# Mutating a nanobody against a DUF465 domain protein

The target was a DUF465 domain-containing protein from Roseobacteraceae, possibly one domain of a longer chain: MSHVPHELAEDFPAQSDLIGRLSAEDPDFASLAEEYSTLNVRVYQADTYERPMEDLAEHELKKRRAFLKDEIYRRLVEA

The starting binder was a nanobody: QVQLQESGGGLVQAGGSLRLSCAASGRTFNDYEFGWFRQAPGTEREFVAAIIAKIDFTYYADSVKGRFTISIDKAKNTVYLQMNSLKPEDTAVYYCAADNILYGRGYFDYWGQGTQVTVSS

Residues are numbered sequentially along each chain, without an antibody scheme. All structures and binding changes here were computed, and none was measured.

The site comprised helical target residues from Glu34 to Gln45 and from Ala57 to Arg64, with Arg51, Pro52 and Met53 in a loop between them. The nanobody reached it mainly through its binding loops, CDR1, CDR2 and CDR3. Each mutant was made from the incumbent, the best design so far, and compared with it.

## 1. Positions 99 and 107

With glutamate in place of Asp99 and isoleucine in place of Tyr107, the model expected binding to hold. In CDR3, Asp99 had formed a salt bridge with the target's Arg51, while Tyr107 lay against that arginine and neighbouring Pro52. The longer glutamate touched the arginine without the bridge, and isoleucine made no lasting contact. These losses cost surprisingly little, but the starting design stayed.

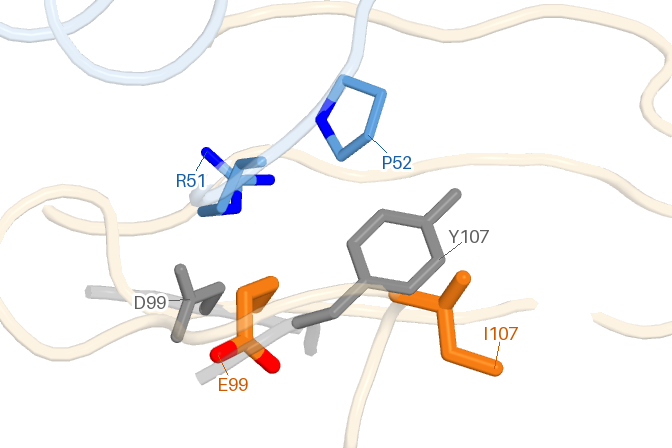
Glutamate in place of Asp99 and isoleucine in place of Tyr107 near target Arg51 and Pro52, with old side chains gray, new ones orange and target residues blue. Here and below, any dashes link polar atoms that lie close in one sampled model; the text goes by what most predictions agree on, which may be fewer bonds.

## 2. Positions 57 and 107

The binder bearing tyrosine in place of Phe57 and phenylalanine in place of Tyr107 was predicted to fall far short of the incumbent. Phe57, in CDR2, had rested on the target's Ala57, Glu60 and Leu61, and the mutant could not be placed reliably. Since Tyr107 had just proved replaceable, suspicion fell on the hydroxyl added at 57, although the pair could not be separated.

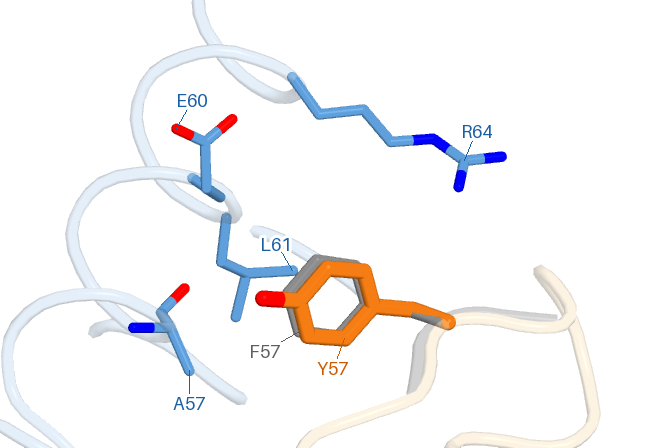
Tyrosine in place of Phe57, laid onto the earlier pose beside target Ala57, Glu60, Leu61 and Arg64.

## 3. Position 57

My read on isoleucine in place of Phe57 was a probable loss of predicted affinity. No dependable pose emerged. Isoleucine is also hydrophobic, so the target's helix around Leu61 seemed to need more than a greasy side chain, perhaps the reach and flat face of a ring.

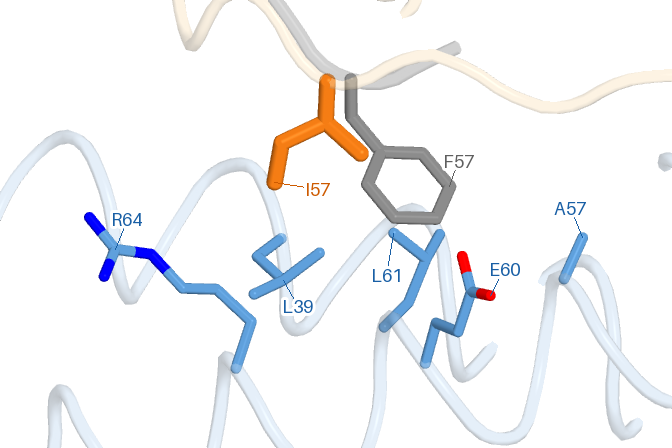
Isoleucine in place of Phe57, with target Leu39, Ala57, Glu60, Leu61 and Arg64.

## 4. Positions 58 and 99

Put simply, alanine in place of Thr58 and asparagine in place of Asp99 left the modelled binder sticking about as before. Neither residue at 58 engaged the target. Neutral asparagine gave up the salt bridge to target Arg51 and only grazed Arg42 and Gln45, while the binder's Lys54 gained contact with target Glu34. Again the bridge looked dispensable. Neither mutation was kept.

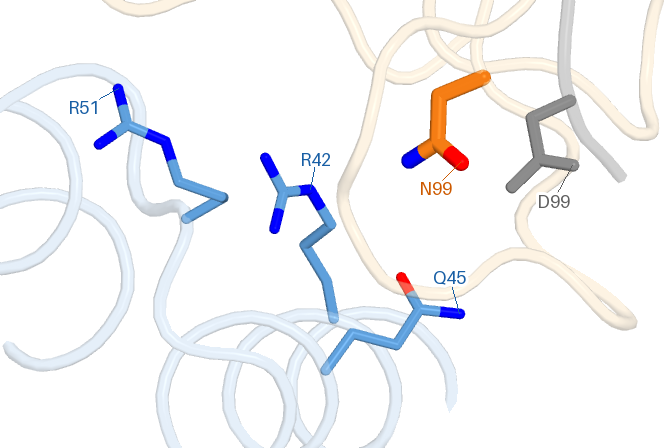
Asparagine in place of Asp99, with target Arg42, Gln45 and Arg51.

## 5. Positions 33 and 52

With tryptophan in place of Glu33 and glutamate in place of Ile52, the predicted hold on the target was much weaker. Both original residues had touched the target's Arg42, Glu33 through a salt bridge from CDR1 and Ile52 through packing from CDR2. The mutant's placement was uncertain. Losing the charge pair or putting an acid into a hydrophobic contact could each have been responsible.

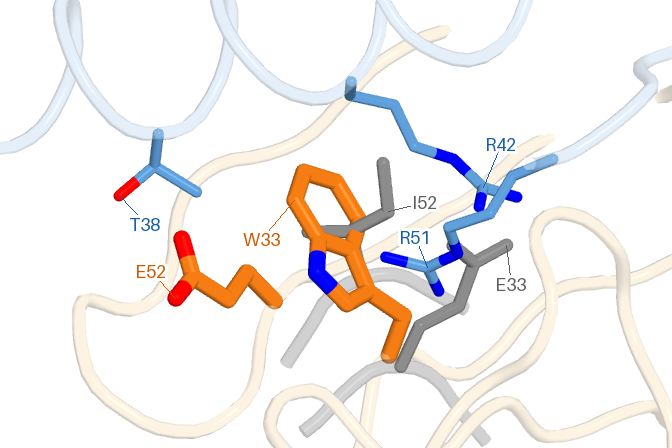
Tryptophan in place of Glu33 and glutamate in place of Ile52, with target Thr38, Arg42 and Arg51.

## 6. Positions 99 and 102

For asparagine in place of Asp99 and phenylalanine in place of Leu102, the model expected binding to rise. Asn99 traded the salt bridge to target Arg51 for a hydrogen bond to Gln45. Phe102, like the leucine, only brushed target Val41, and it also grazed Met1.

The pose shifted, bringing the binder's Lys54, Ile55 and Phe57 against target Glu34, Thr38 and Leu39, respectively. The binder's Tyr59 lost its hydrogen bond to target Arg42, but framework Asp62 escaped the like charge of target Glu54. The gain may have come from this reseating. Asparagine had brought no gain in mutant 4, which hinted at phenylalanine without isolating it. Both mutations entered the new incumbent.

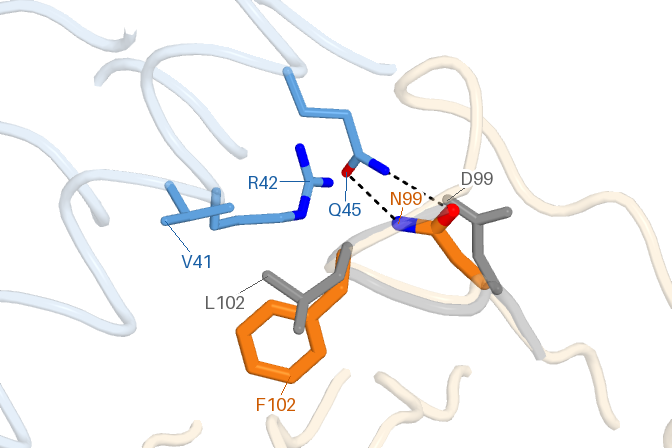
Asparagine in place of Asp99 and phenylalanine in place of Leu102, with the old binder laid onto the new pose near target Val41, Arg42 and Gln45.

## 7. Position 57

The binder bearing proline in place of Phe57 greatly underperformed the incumbent in the prediction. The aromatic ring had covered target Leu39, Glu60, Leu61 and Arg64, and without it no convincing pose was found. Proline probably could not span that patch, and it may also have strained the backbone.

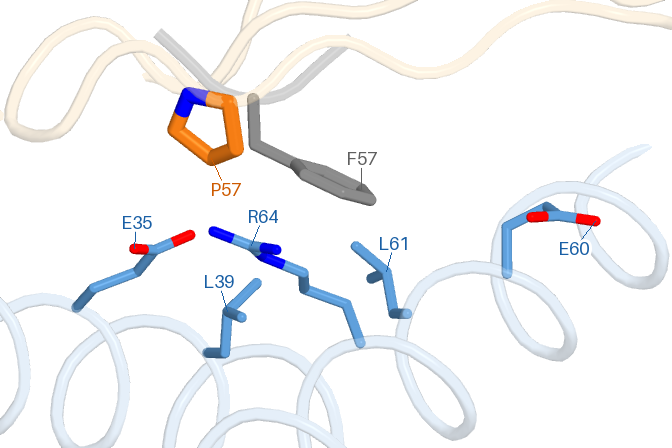
Proline in place of Phe57, with target Glu35, Leu39, Glu60, Leu61 and Arg64.

## 8. Positions 104 and 107

I read serine in place of Gly104 and arginine in place of Tyr107 as a likely loss in computed affinity. The backbones of the binder's Gly104 and Asn100 both lost hydrogen bonds to target Gln45, although its Tyr59 regained the bond to target Arg42. The new Arg107 still lay against target Arg51, now pairing like charges. Either a disturbed CDR3 backbone or repulsion could explain the decline.

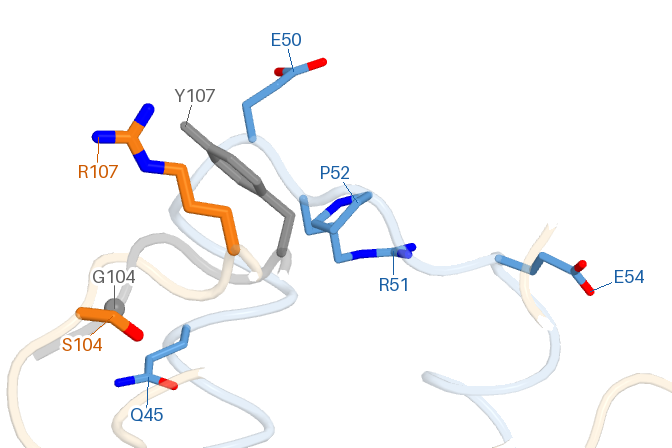
Arginine in place of Tyr107 and serine in place of Gly104, with target Gln45, Glu50, Arg51, Pro52 and Glu54.

## 9. Positions 33 and 106

In short, phenylalanine in place of Glu33 and serine in place of Gly106 made the modelled binder stick far less tightly. It had no trustworthy pose. Gly106 had only skimmed the target, whereas Glu33 had supplied the salt bridge to target Arg42, making the lost acid the likelier cause.

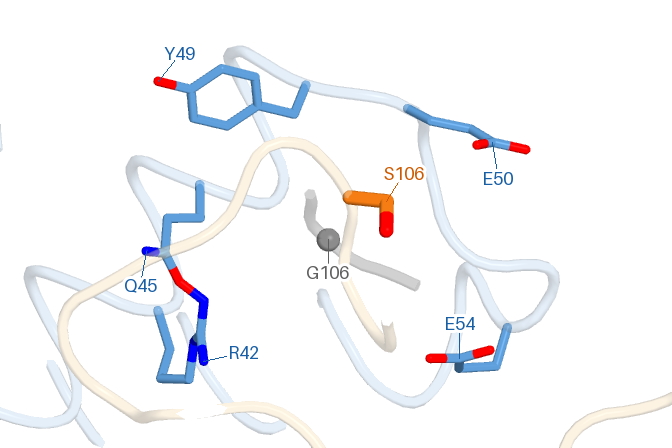
Serine in place of Gly106, with target Arg42, Gln45, Tyr49, Glu50 and Glu54.

## 10. Positions 59 and 106

With histidine in place of Tyr59 and glutamate in place of Gly106, the binder's predicted hold was stronger. Tyr59 had lain on target Ala57 and Glu60, while the smaller histidine settled on Met53 and Ala57. Glu106 merely brushed target Arg51, though its charge suited that neighbour, and the binder's Phe102 now pressed on target Val41. Better packing or electrostatics may have helped, and both mutations were carried forward.

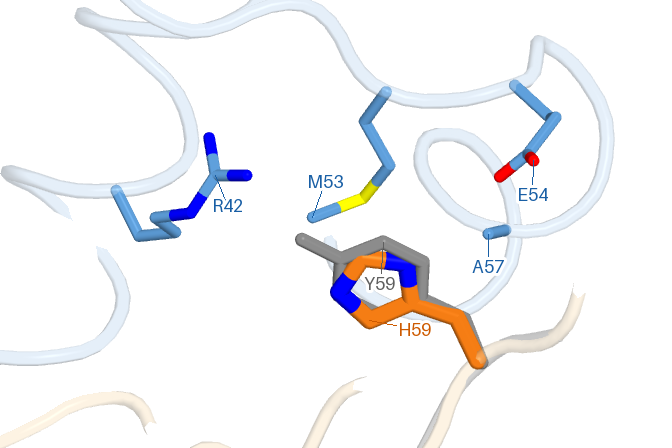
Histidine in place of Tyr59, with the old binder laid onto the new pose near target Arg42, Met53, Glu54 and Ala57.

## 11. Positions 52 and 102

For leucine in place of Ile52 and tyrosine in place of Phe102, the model expected binding to fall. Leucine kept target Arg42 but lost Leu61, and tyrosine kept target Val41 but lost Ser37 and Thr38. The salt bridge from the binder's Lys54 to target Glu34 also disappeared. Both mutations were conservative, suggesting that exact shape mattered at one or both positions.

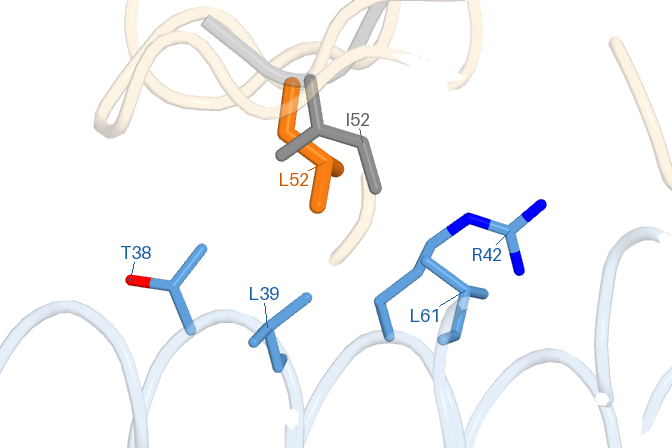
Leucine in place of Ile52, with target Thr38, Leu39, Arg42 and Leu61.

## 12. Positions 57 and 102

The binder bearing tyrosine in place of Phe57 and isoleucine in place of Phe102 was predicted to trail the incumbent badly. The phenylalanines had rested on separate target helices, one at Glu60 and Leu61, the other at Ser37, Thr38 and Val41. With both altered, the model could not settle on a pose, and the blame could not be divided.

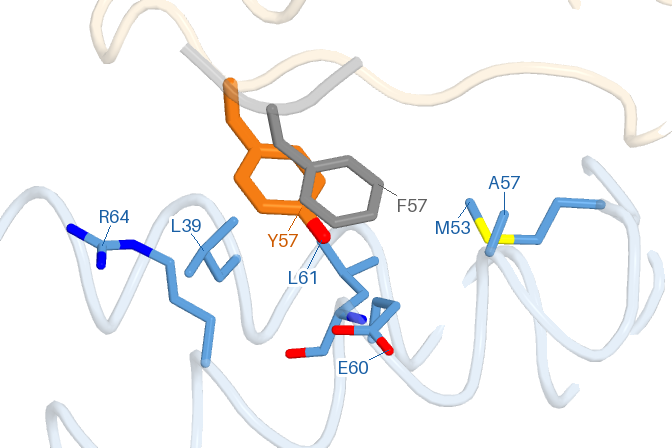
Tyrosine in place of Phe57, with target Leu39, Met53, Ala57, Glu60, Leu61 and Arg64.

## 13. Position 52

My reading of tyrosine in place of Ile52 was a probable large loss in predicted affinity. Isoleucine had fitted against target Arg42 and Leu61, and the mutant lacked a credible pose. A long ring with a polar tip was presumably too much for that space.

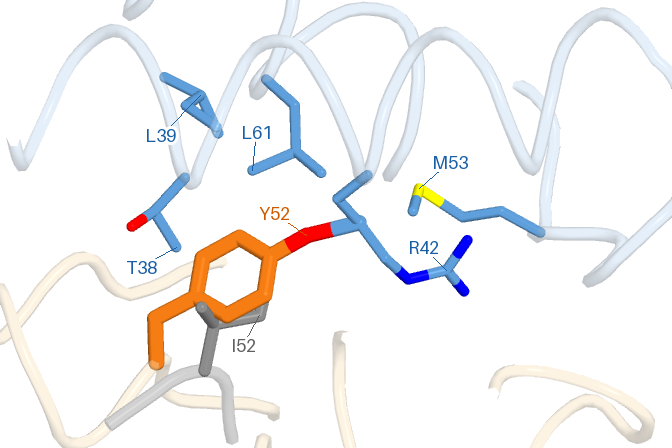
Tyrosine in place of Ile52, with target Thr38, Leu39, Arg42, Met53 and Leu61.

## 14. Position 106

Put plainly, tryptophan in place of Glu106 was expected to make the binder stick much less tightly. Where glutamate had grazed target Arg51, tryptophan lay against Tyr49 and Glu50. More contact did not mean a better design, perhaps because the bulk fitted this loop poorly or a helpful negative charge was gone.

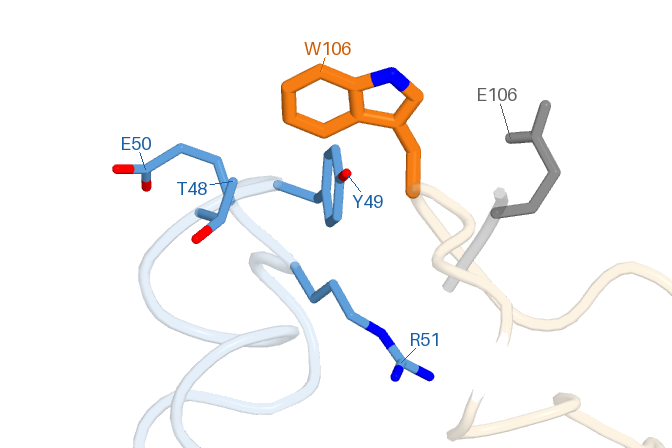
Tryptophan in place of Glu106, with the old binder laid onto the new pose near target Thr48, Tyr49, Glu50 and Arg51.

## 15. Position 105

With lysine in place of Arg105, the computed hold on the target was stronger. Neither positively charged side chain made lasting contact from this CDR3 position, so the contacts did not explain the gain. The mutant became the incumbent.

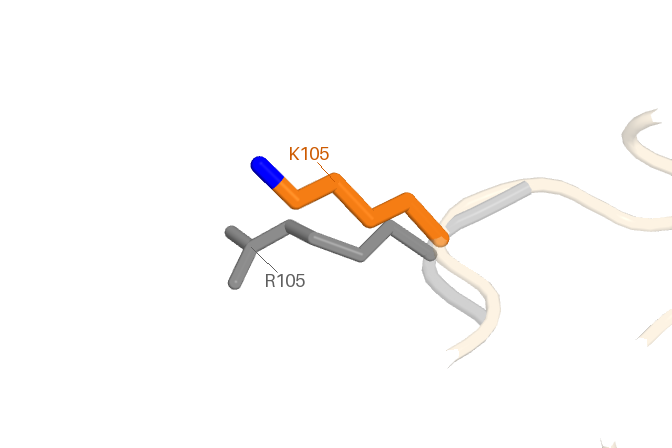
Lysine in place of Arg105, with no target residue close enough to draw.

## 16. Positions 33 and 52

For threonine in place of Glu33 and tryptophan in place of Ile52, the model expected binding to fall steeply. Glu33 had by now been bridging both Arg42 and Arg51 of the target, which short, neutral threonine could not do. Tryptophan probably crowded the space by target Leu61, as tyrosine seemed to. No reliable pose remained to distinguish these explanations.

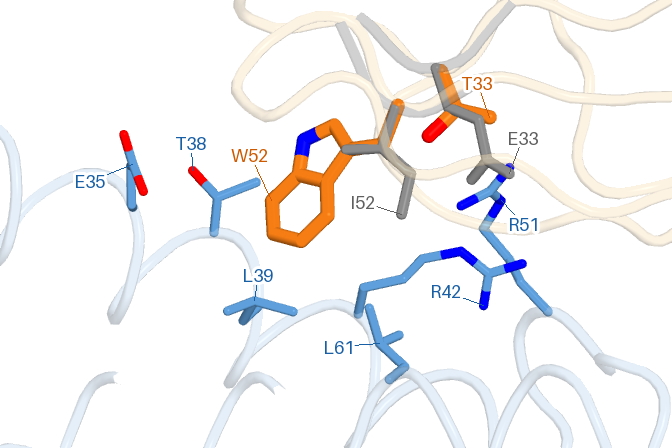
Tryptophan in place of Ile52 and threonine in place of Glu33, laid onto the earlier pose near target Glu35, Thr38, Leu39, Arg42, Arg51 and Leu61.

## 17. Positions 54 and 106

The binder bearing tyrosine in place of Lys54 and aspartate in place of Glu106 was predicted to perform far below the incumbent. Lys54 had lain along target Glu34, Glu35 and Thr38, forming a salt bridge with Glu34. In a different pose, tyrosine hydrogen-bonded to target Glu35 and touched Leu39, Leu61 and Arg64, while Asp106 formed a salt bridge with target Arg51. These attractive contacts apparently did not make up for the lost arrangement.

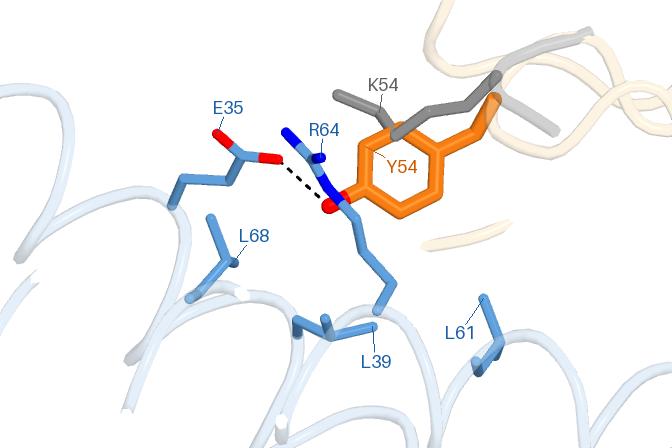
Tyrosine in place of Lys54, with the old binder laid onto the new pose near target Glu35, Leu39, Leu61, Arg64 and Leu68.

## What the target wanted

The best design was mutant 15, with a confidently modelled interface and predicted binding far better than at the start. It carried histidine in place of Tyr59, asparagine in place of Asp99, phenylalanine in place of Leu102, lysine in place of Arg105 and glutamate in place of Gly106.

Its sequence was: QVQLQESGGGLVQAGGSLRLSCAASGRTFNDYEFGWFRQAPGTEREFVAAIIAKIDFTHYADSVKGRFTISIDKAKNTVYLQMNSLKPEDTAVYYCAANNIFYGKEYFDYWGQGTQVTVSS

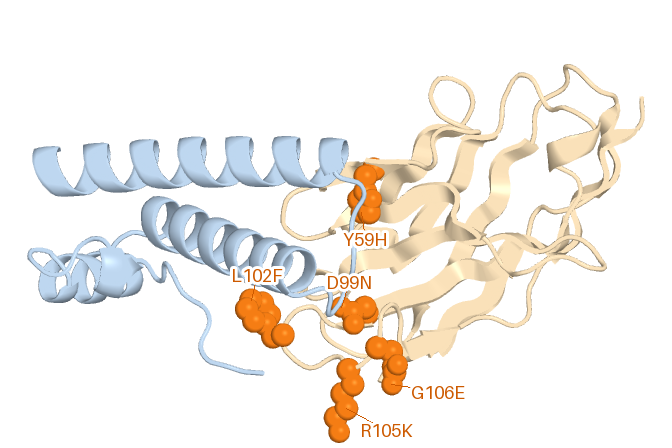
The final complex, with the target pale blue, the binder pale orange and side chains that differ from the start as orange spheres.

The predictions favored a close hydrophobic fit to the target's helices. The clearest needs were the binder's phenylalanine at 57, against target Ala57, Glu60 and Leu61, and a compact isoleucine at 52, against target Arg42 and Leu61. Support from paired mutations extended to phenylalanine at 102, over target Ser37, Thr38 and Val41, and histidine at 59, by target Met53. The binder's Ile55 and Ile101, never varied, added packing and backbone hydrogen bonds to target Arg64 and Gln45, respectively.

Around this core, the model favored an acid at binder position 33 for target Arg42 and Arg51, and lysine at 54 for target Glu34, although neither was changed alone. Position 99 needed no charge: asparagine ended up hydrogen-bonded to target Arg51, with the binder's Tyr107 alongside. Glutamate at 106 and lysine at 105 were preferred despite little or no contact.

The predictions argued against replacing the binder's Phe57, putting large rings at 52 or 106, or giving up the charges at 33 and 54. A new contact was not enough to justify disturbing that fit.